# Fitting a minibinder to dihydroneopterin aldolase

The target was 7,8-dihydroneopterin aldolase from Membranihabitans, a member of an enzyme family involved in folate synthesis. Its site comprised a strand, the loop leading into it and a neighbouring helix.

Target sequence: MKSKIIIQGMHFKAHHGYYLEERKIGGQYSIDMEIEYDIQKAAQHDNLEDTINYEKIYAICKSEMAISQKLIETVGLNLVEKVRAEFPEVLHLILTIHKLNPPLDGLVDRASVRIEV

Starting 67-residue minibinder: GIRIELILDFPDGQVILRADENNVSFESKIPIPEDIQEYLIRHFSAILEKAFGNPELLEEFKEKLKQ

A model of the two together, with the target as the first chain:
């Protein structure tokens, strides 16, 4: 039996970027995540506190976004790996990270990476 | 398998790059400026290397950008 957690618009100020000045100033980011999971496998946790929920997903996102990276793609791959490792009940995961107003001479409103596993 | 997209939103359109373990493609409704091409190569090469480990996909992508 399957269930979903859908989280949209998790906003963070974070210090990612290819250029040093970009990392110093910081930027505005948004994370969306859709997680499909197996309810019976989730019930195998000894403690109910260890079951996947939106608060734990937000905490993982907050932790990873606090670690400065040159590429948001690295952040995304790390998030997918960490969520799947911590919650074996996950069956399918769609993650999107948006960087708002990236420093591309005003030509680009938003740069995003989407990872589906 | 894993599927990855890079999406750039311009005021007048989108550029979307897609990859899986065997294929790369891109979609653009606008001409891609040279400095944006450099950005795409930098970000997408890192993804192709980390996620798929396939240098042939990167060269295919670079050739498609020149057209």
């Amino acid at each position: 039996m399957k269930s979903k957690i859908i989280i949209q618009g998790m906003h963070f100020k974070a210090h990612h970027g290819y250029y040093l000045e970009e990392r110093k100033i910081g930027g505005q980011y948004s994370i969306d995540m859709e997680i499909e999971y197996d309810i019976q496998k989730a019930a195998q946790h000894d403690n109910l506190e260890d079951t996947i929920n939106y608060e734990k997903i937000y905490a993982i996102c907050k932790s990873e976004m606090a670690i400065s990276q040159k590429l948001i793609e690295t952040v995304g791959l790390n998030l997918v790996e960490k969520v799947r490792a911590e919650f074996p009940e996950v069956l399918h995961l769609i993650l999107t990270i948006h960087k708002l107003n990236p420093p591309l001479d005003g030509l680009v409103d938003r740069a995003s990476v989407r990872i589906e596993v | 398998g894993i599927r990855i997209e890079l999406i750039l939103d311009f005021p007048d359109g989108q550029v979307i790059l897609r990859a899986d373990e065997n294929n790369v493609s891109f979609e653009s409704k606008i001409p891609i400026p040279e400095d944006i091409q450099e950005y795409l190569i930098r970000h997408f090469s890192a993804i192709l290397e980390k996620a798929f480990g396939n240098p042939e996909l990167l060269e295919e992508f670079k050739e498609k950008l020149k057209q």

The binder's first strand paired with target Asp109 to Glu116. Its first helix reached from Leu104 in the target loop to Glu73 and Leu77 on the target helix. All structures and outcomes here came from computer prediction, not lab measurement. Mutations refer to the binder, and each variant was built on and compared with the running best.

## The binder helix and the strand ends

Introducing R42K was predicted to lower binding. Arginine and lysine both rested against target Tyr18 from the binder helix, so the contacts left the drop unexplained. Arginine's flat guanidinium group may suit an aromatic ring better.

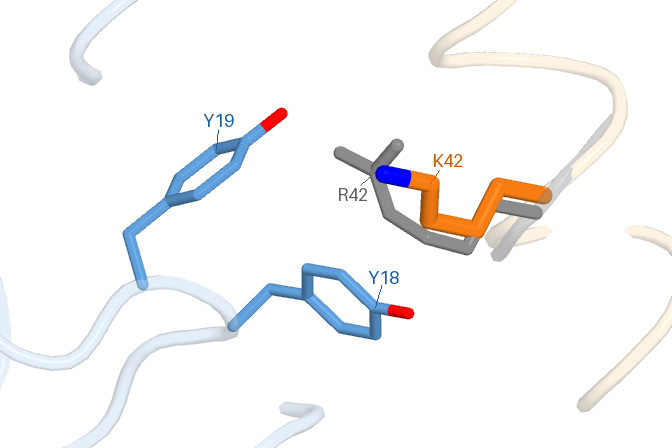
R42K beside target Tyr18 and Tyr19, with the old side chain gray, the new one orange and target residues blue. Each close-up shows one of several predicted models, with close polar atoms joined by dashes; some don't hold up in repeat predictions, and the text doesn't count them.

Incorporating I2M/D35E boosted predicted affinity, and the variant became the running best. Just ahead of the binder strand, Met2 kept isoleucine's contacts with target Ile115 and Val117 and also reached Leu77. On the binder helix, Glu35 remained near the like-charged target Asp105. Neither mutation could be credited alone.

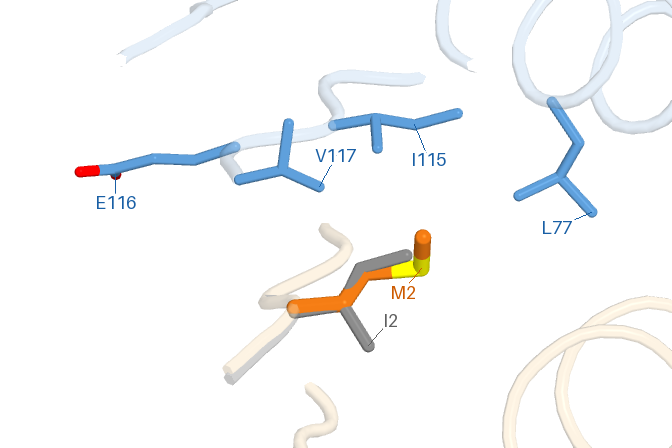
I2M with target Leu77, Ile115, Glu116 and Val117.

Applied to this binder, Y39P was predicted to be severely detrimental. Tyrosine had lain against target Leu104, whereas proline made no lasting contact. Binder Ile36 also lost Leu104, and binder Arg42 lost Tyr18. Proline lacks a backbone amide hydrogen and probably distorted the helix.

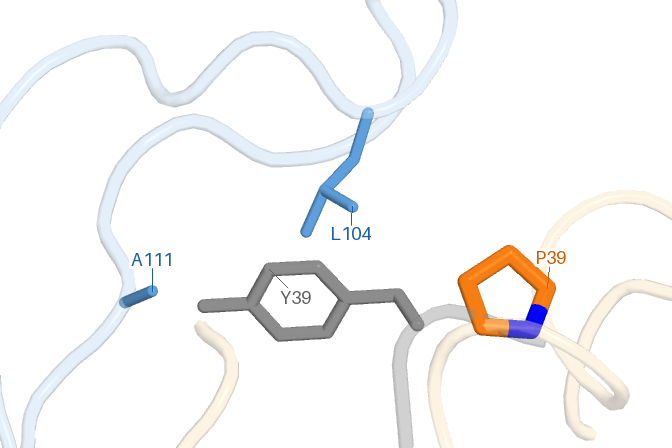
Y39P with target Leu104 and Ala111.

P11K/H43A seemed to hurt modelled binding. Lys11, just past the binder strand, turned a packing contact with target Asp109 into a salt bridge. On the binder helix, His43 had nestled against target Leu71 and Glu73, hydrogen bonding to the latter, but alanine only grazed Glu73. That loss may have outweighed the new charge pair.

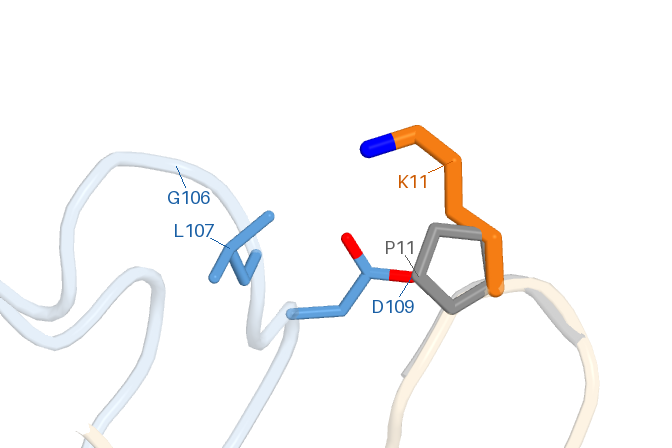
P11K with target Gly106, Leu107 and Asp109.

Introducing R3K/K50R left predicted binding intact. On the binder strand, Lys3 kept its backbone bond to target Glu116 but lost the salt bridge. On the binder helix, Arg50 still touched target Leu77 and added a hydrogen bond to Asn78 and a salt bridge to Glu81. Gain and loss may have cancelled, and neither mutation was kept.

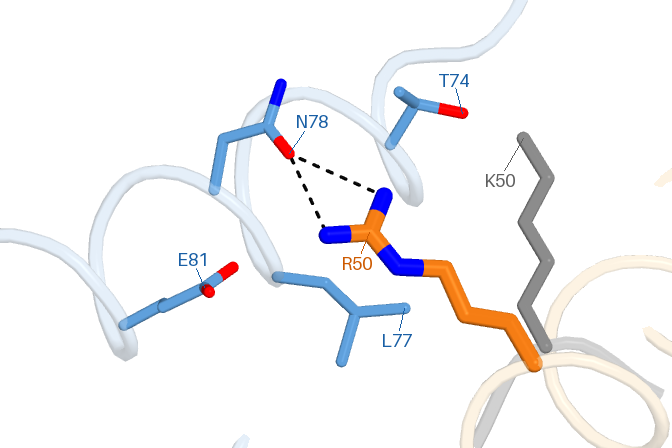
K50R with target Thr74, Leu77, Asn78 and Glu81.

## The paired strands and a nearby loop

Incorporating L6V did not alter expected affinity. Leucine, midway along the binder strand, had only brushed target Glu73, Ser112 and Val113. The smaller valine settled against Glu73 without a clear advantage.

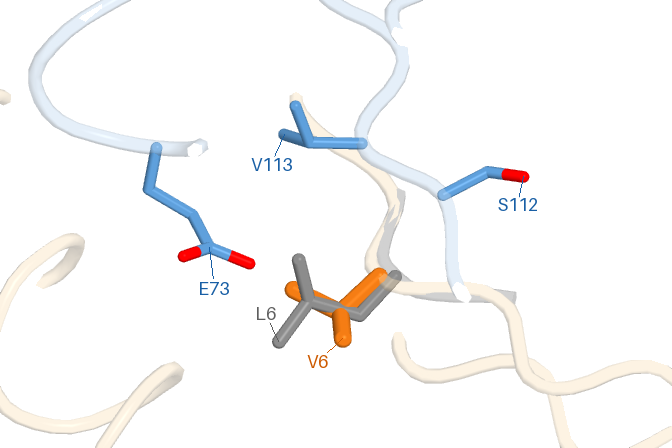
L6V with target Glu73, Ser112 and Val113.

E5F/F10V was predicted to be neutral. Phe5 kept the backbone bond to target Arg114 and traded the salt bridge for packing against Arg114 and Glu116. Val10 largely withdrew from target Leu107 and Val108, while binder Ile36 shifted from Leu104 to Val108, perhaps compensating.

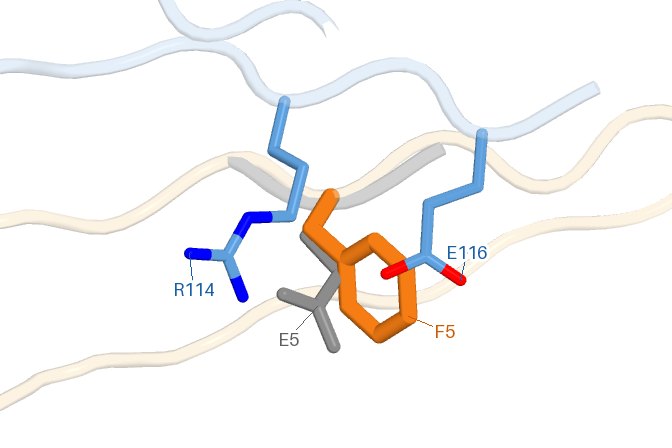
E5F with target Arg114 and Glu116.

M2I/E5D seemed to make no difference to modelled binding. Restoring isoleucine gave up target Leu77, while Asp5 kept both the backbone bond and salt bridge to target Arg114 and packed against it. This cast doubt on the importance of Met2's extra reach.

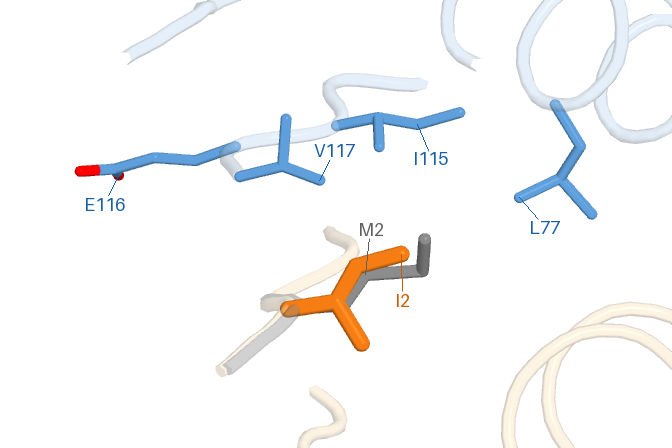
M2I with target Leu77, Ile115, Glu116 and Val117.

Introducing P33M left predicted binding intact. Proline, in the loop before the binder helix, had leaned on target Leu107. Methionine found no stable partner, and binder Ile36 lost Leu107 too, suggesting these contacts contributed little.

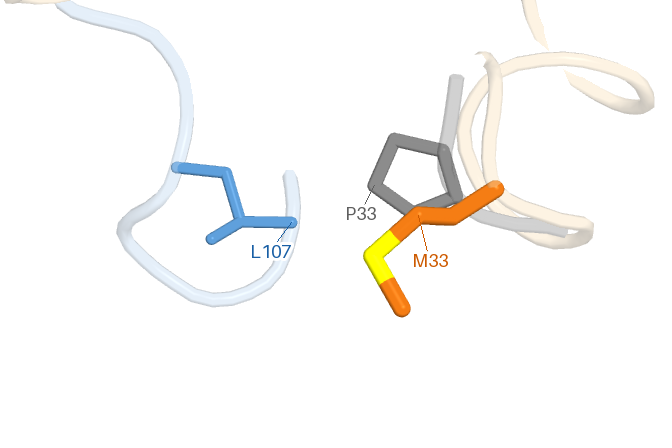
P33M with target Leu107.

Incorporating I7V/P33V did not alter computed affinity. Val7 preserved the bond to target Ser112, which ran through the backbone and needed no particular side chain. Val33 lost proline's contact with target Leu107.

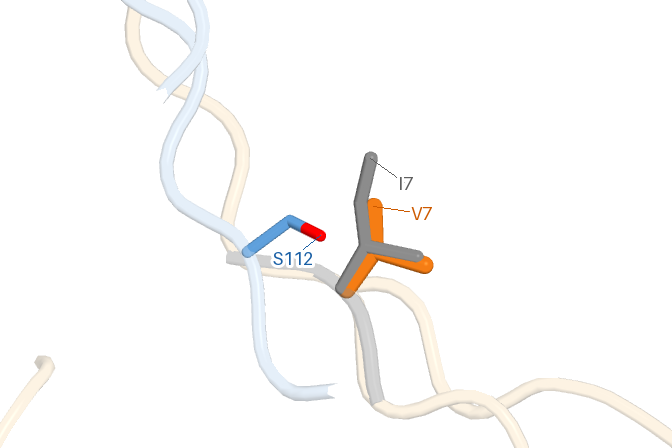
I7V with target Ser112.

On the binder strand, D9E was predicted to be neutral. Both acids made backbone bonds to target Asp109 and Arg110 and a salt bridge to Arg110. The longer glutamate also lay against Arg110, with no evident benefit.

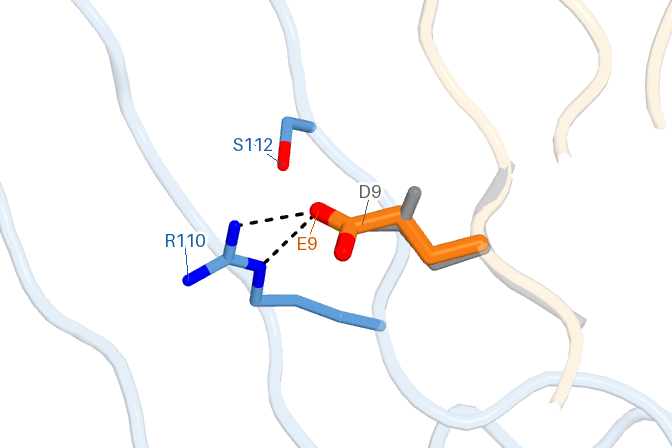
D9E with target Arg110 and Ser112.

L6I seemed to help modelled binding and joined the running best. The contacts did not show why: isoleucine merely skimmed target Glu73 and Ser112 and lost leucine's faint touch on Val113. Its branching near the backbone favors strands, but valine shares that trait and had been neutral, so size may also have mattered.

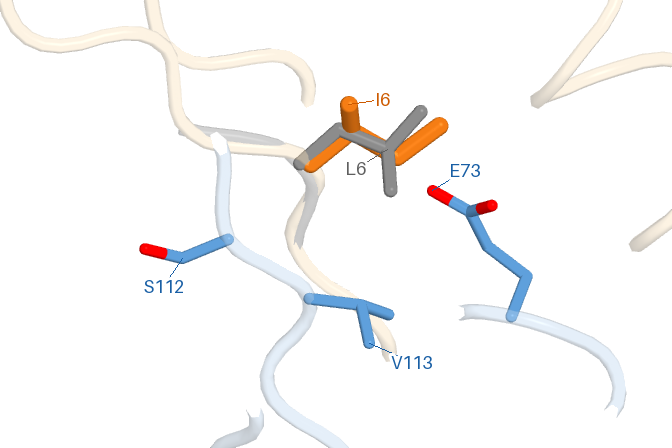
L6I with target Glu73, Ser112 and Val113.

## Around the target's helix and loop

Introducing Q14R/S28A left predicted binding intact. Neither original residue had a consistent target contact, and Ala28, in a binder loop, gained none. Arg14 put a positive charge on the binder's second strand near target Arg110, and binder Glu5 lost its salt bridge to Arg114, both apparently tolerated.

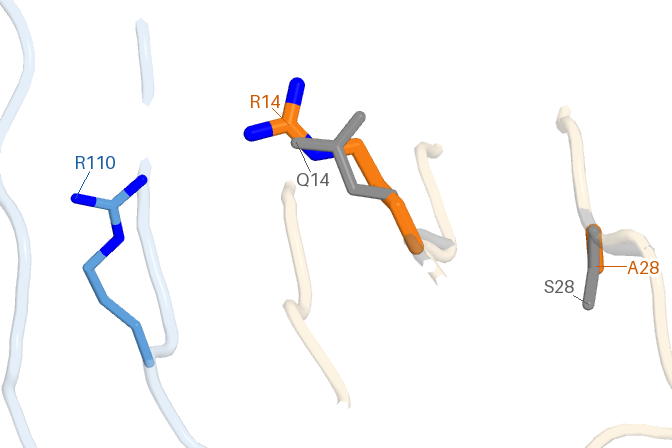
Q14R/S28A with target Arg110.

Incorporating I47V did not alter expected affinity. The shorter side chain still met target Glu73 from the binder helix. Binder Ile6 now packed there too, perhaps filling the space.

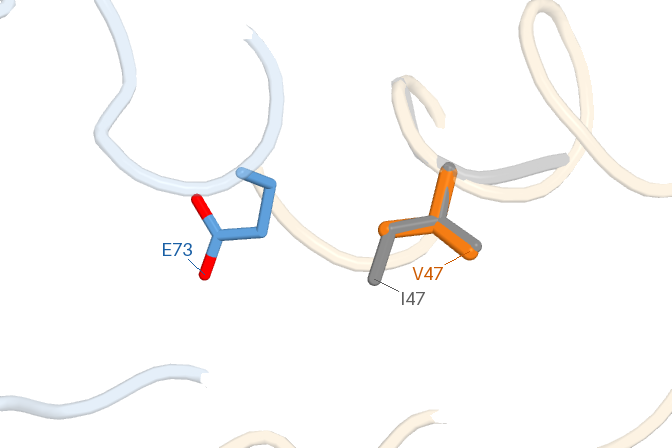
I47V with target Glu73.

In the binder loop, P33D was predicted to be neutral. Aspartate lost target Leu107, while binder Glu35 gained a hydrogen bond to the backbone of target Asp105. Binder Leu8 replaced Ile36 against target Leu104, suggesting some play in this region.

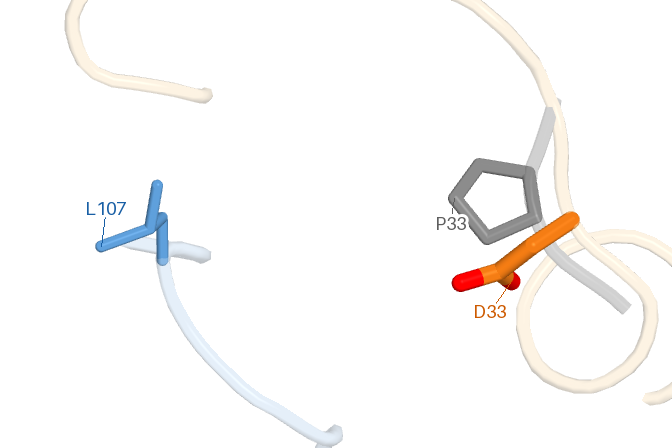
P33D with target Leu107.

F10N seemed to leave modelled binding unchanged. At the end of the binder strand, phenylalanine had covered target Leu107 and Val108. Asparagine instead hydrogen bonded to the Leu107 backbone, and binder Ile36 took up contact with that leucine, possibly offsetting the missing ring.

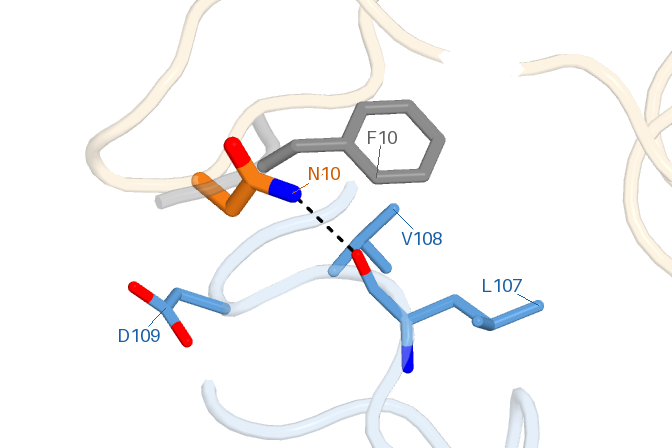
F10N with target Leu107, Val108 and Asp109.

Introducing L17G/I47V left predicted binding intact. Position 17, on the binder's second strand, had no regular target contact as either residue. Val47 again shared target Glu73 with binder Ile6. Any cost of glycine to the binder's own fold was not apparent.

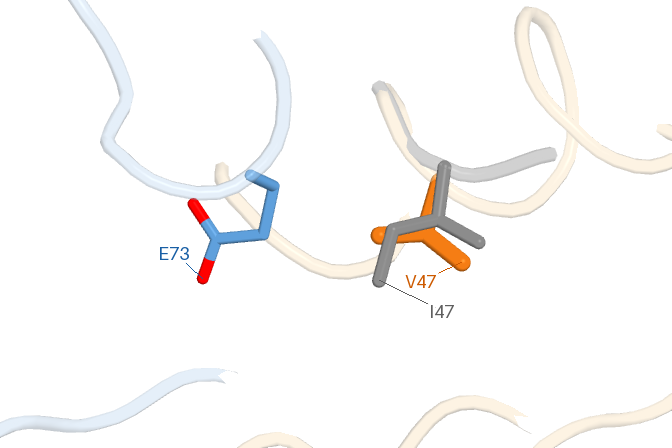
I47V with target Glu73.

## The flanks and middle of the binder strand

Incorporating P11K alone did not alter computed affinity. Proline had rested on target Asp109, whereas lysine only brushed it and Leu107, this time without a salt bridge. That pointed to H43A as the likelier cause of the earlier drop, although the running best had since changed.

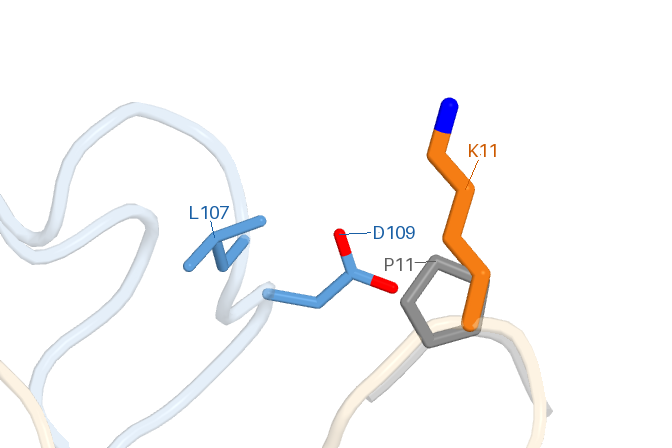
P11K with target Leu107 and Asp109.

G1W/I6H was predicted to be strongly detrimental. At the binder's tip, tryptophan skimmed target Glu116 and Val117 much as glycine had. His6 gained a hydrogen bond to target Glu73 and packed against Val113, but binder Arg3 lost its salt bridge to Glu116, and binder Glu35 left Leu104. A polar ring may have fitted poorly at position 6, though the two mutations were not separated.

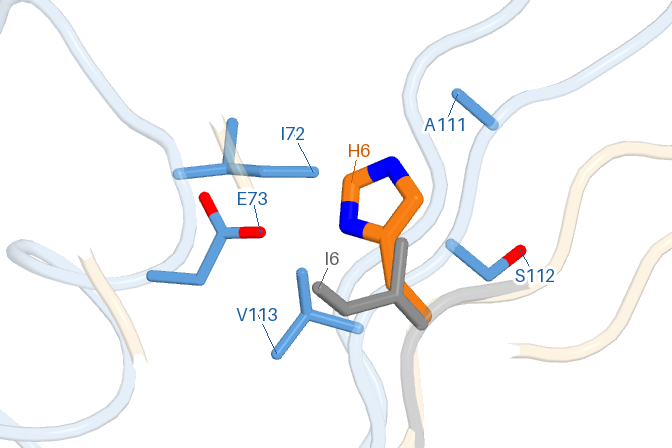
I6H with target Ile72, Glu73, Ala111, Ser112 and Val113.

## The complex as a whole

The overall best design carried I2M, L6I and D35E. It was predicted to bind far better than the start, with a confidently modelled interface.

Final sequence: GMRIEIILDFPDGQVILRADENNVSFESKIPIPEEIQEYLIRHFSAILEKAFGNPELLEEFKEKLKQ

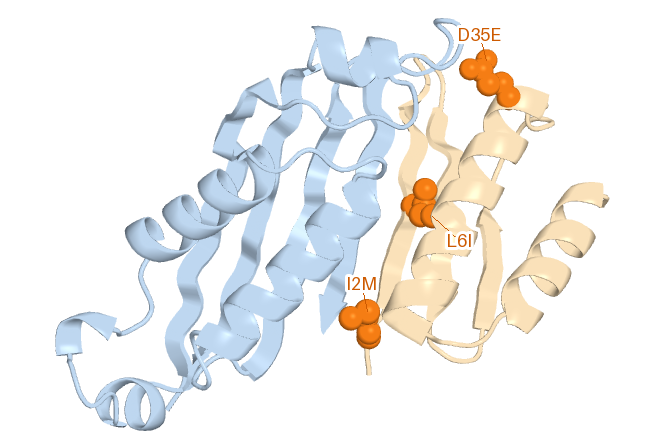
The final complex, with the target pale blue, the binder pale orange and side chains that differ from the start as orange spheres.

The predictions favored a binder strand paired with target Asp109 to Glu116 through the backbones of positions 3, 5, 7 and 9. Arg3, Glu5 and Asp9 faced opposite charges on target Glu116, Arg114 and Arg110, though some variants lost a salt bridge without a net penalty. Hydrophobic binder residues Met2, Ile4 and Leu8 covered target Val117, Ile115, Val108 and Ala111. Isoleucine did best among the residues tried at binder position 6, and Met2 and Glu35 helped as a pair.

On the binder helix, the predictions favored Tyr39 against target Leu104, arginine over lysine at position 42 against target Tyr18, and probably His43 hydrogen bonded to target Glu73. Binder positions 10, 11, 33 and 47 tolerated change. The modelled results argued most strongly against proline at position 39 and the G1W/I6H combination, and more tentatively against trimming His43 to alanine.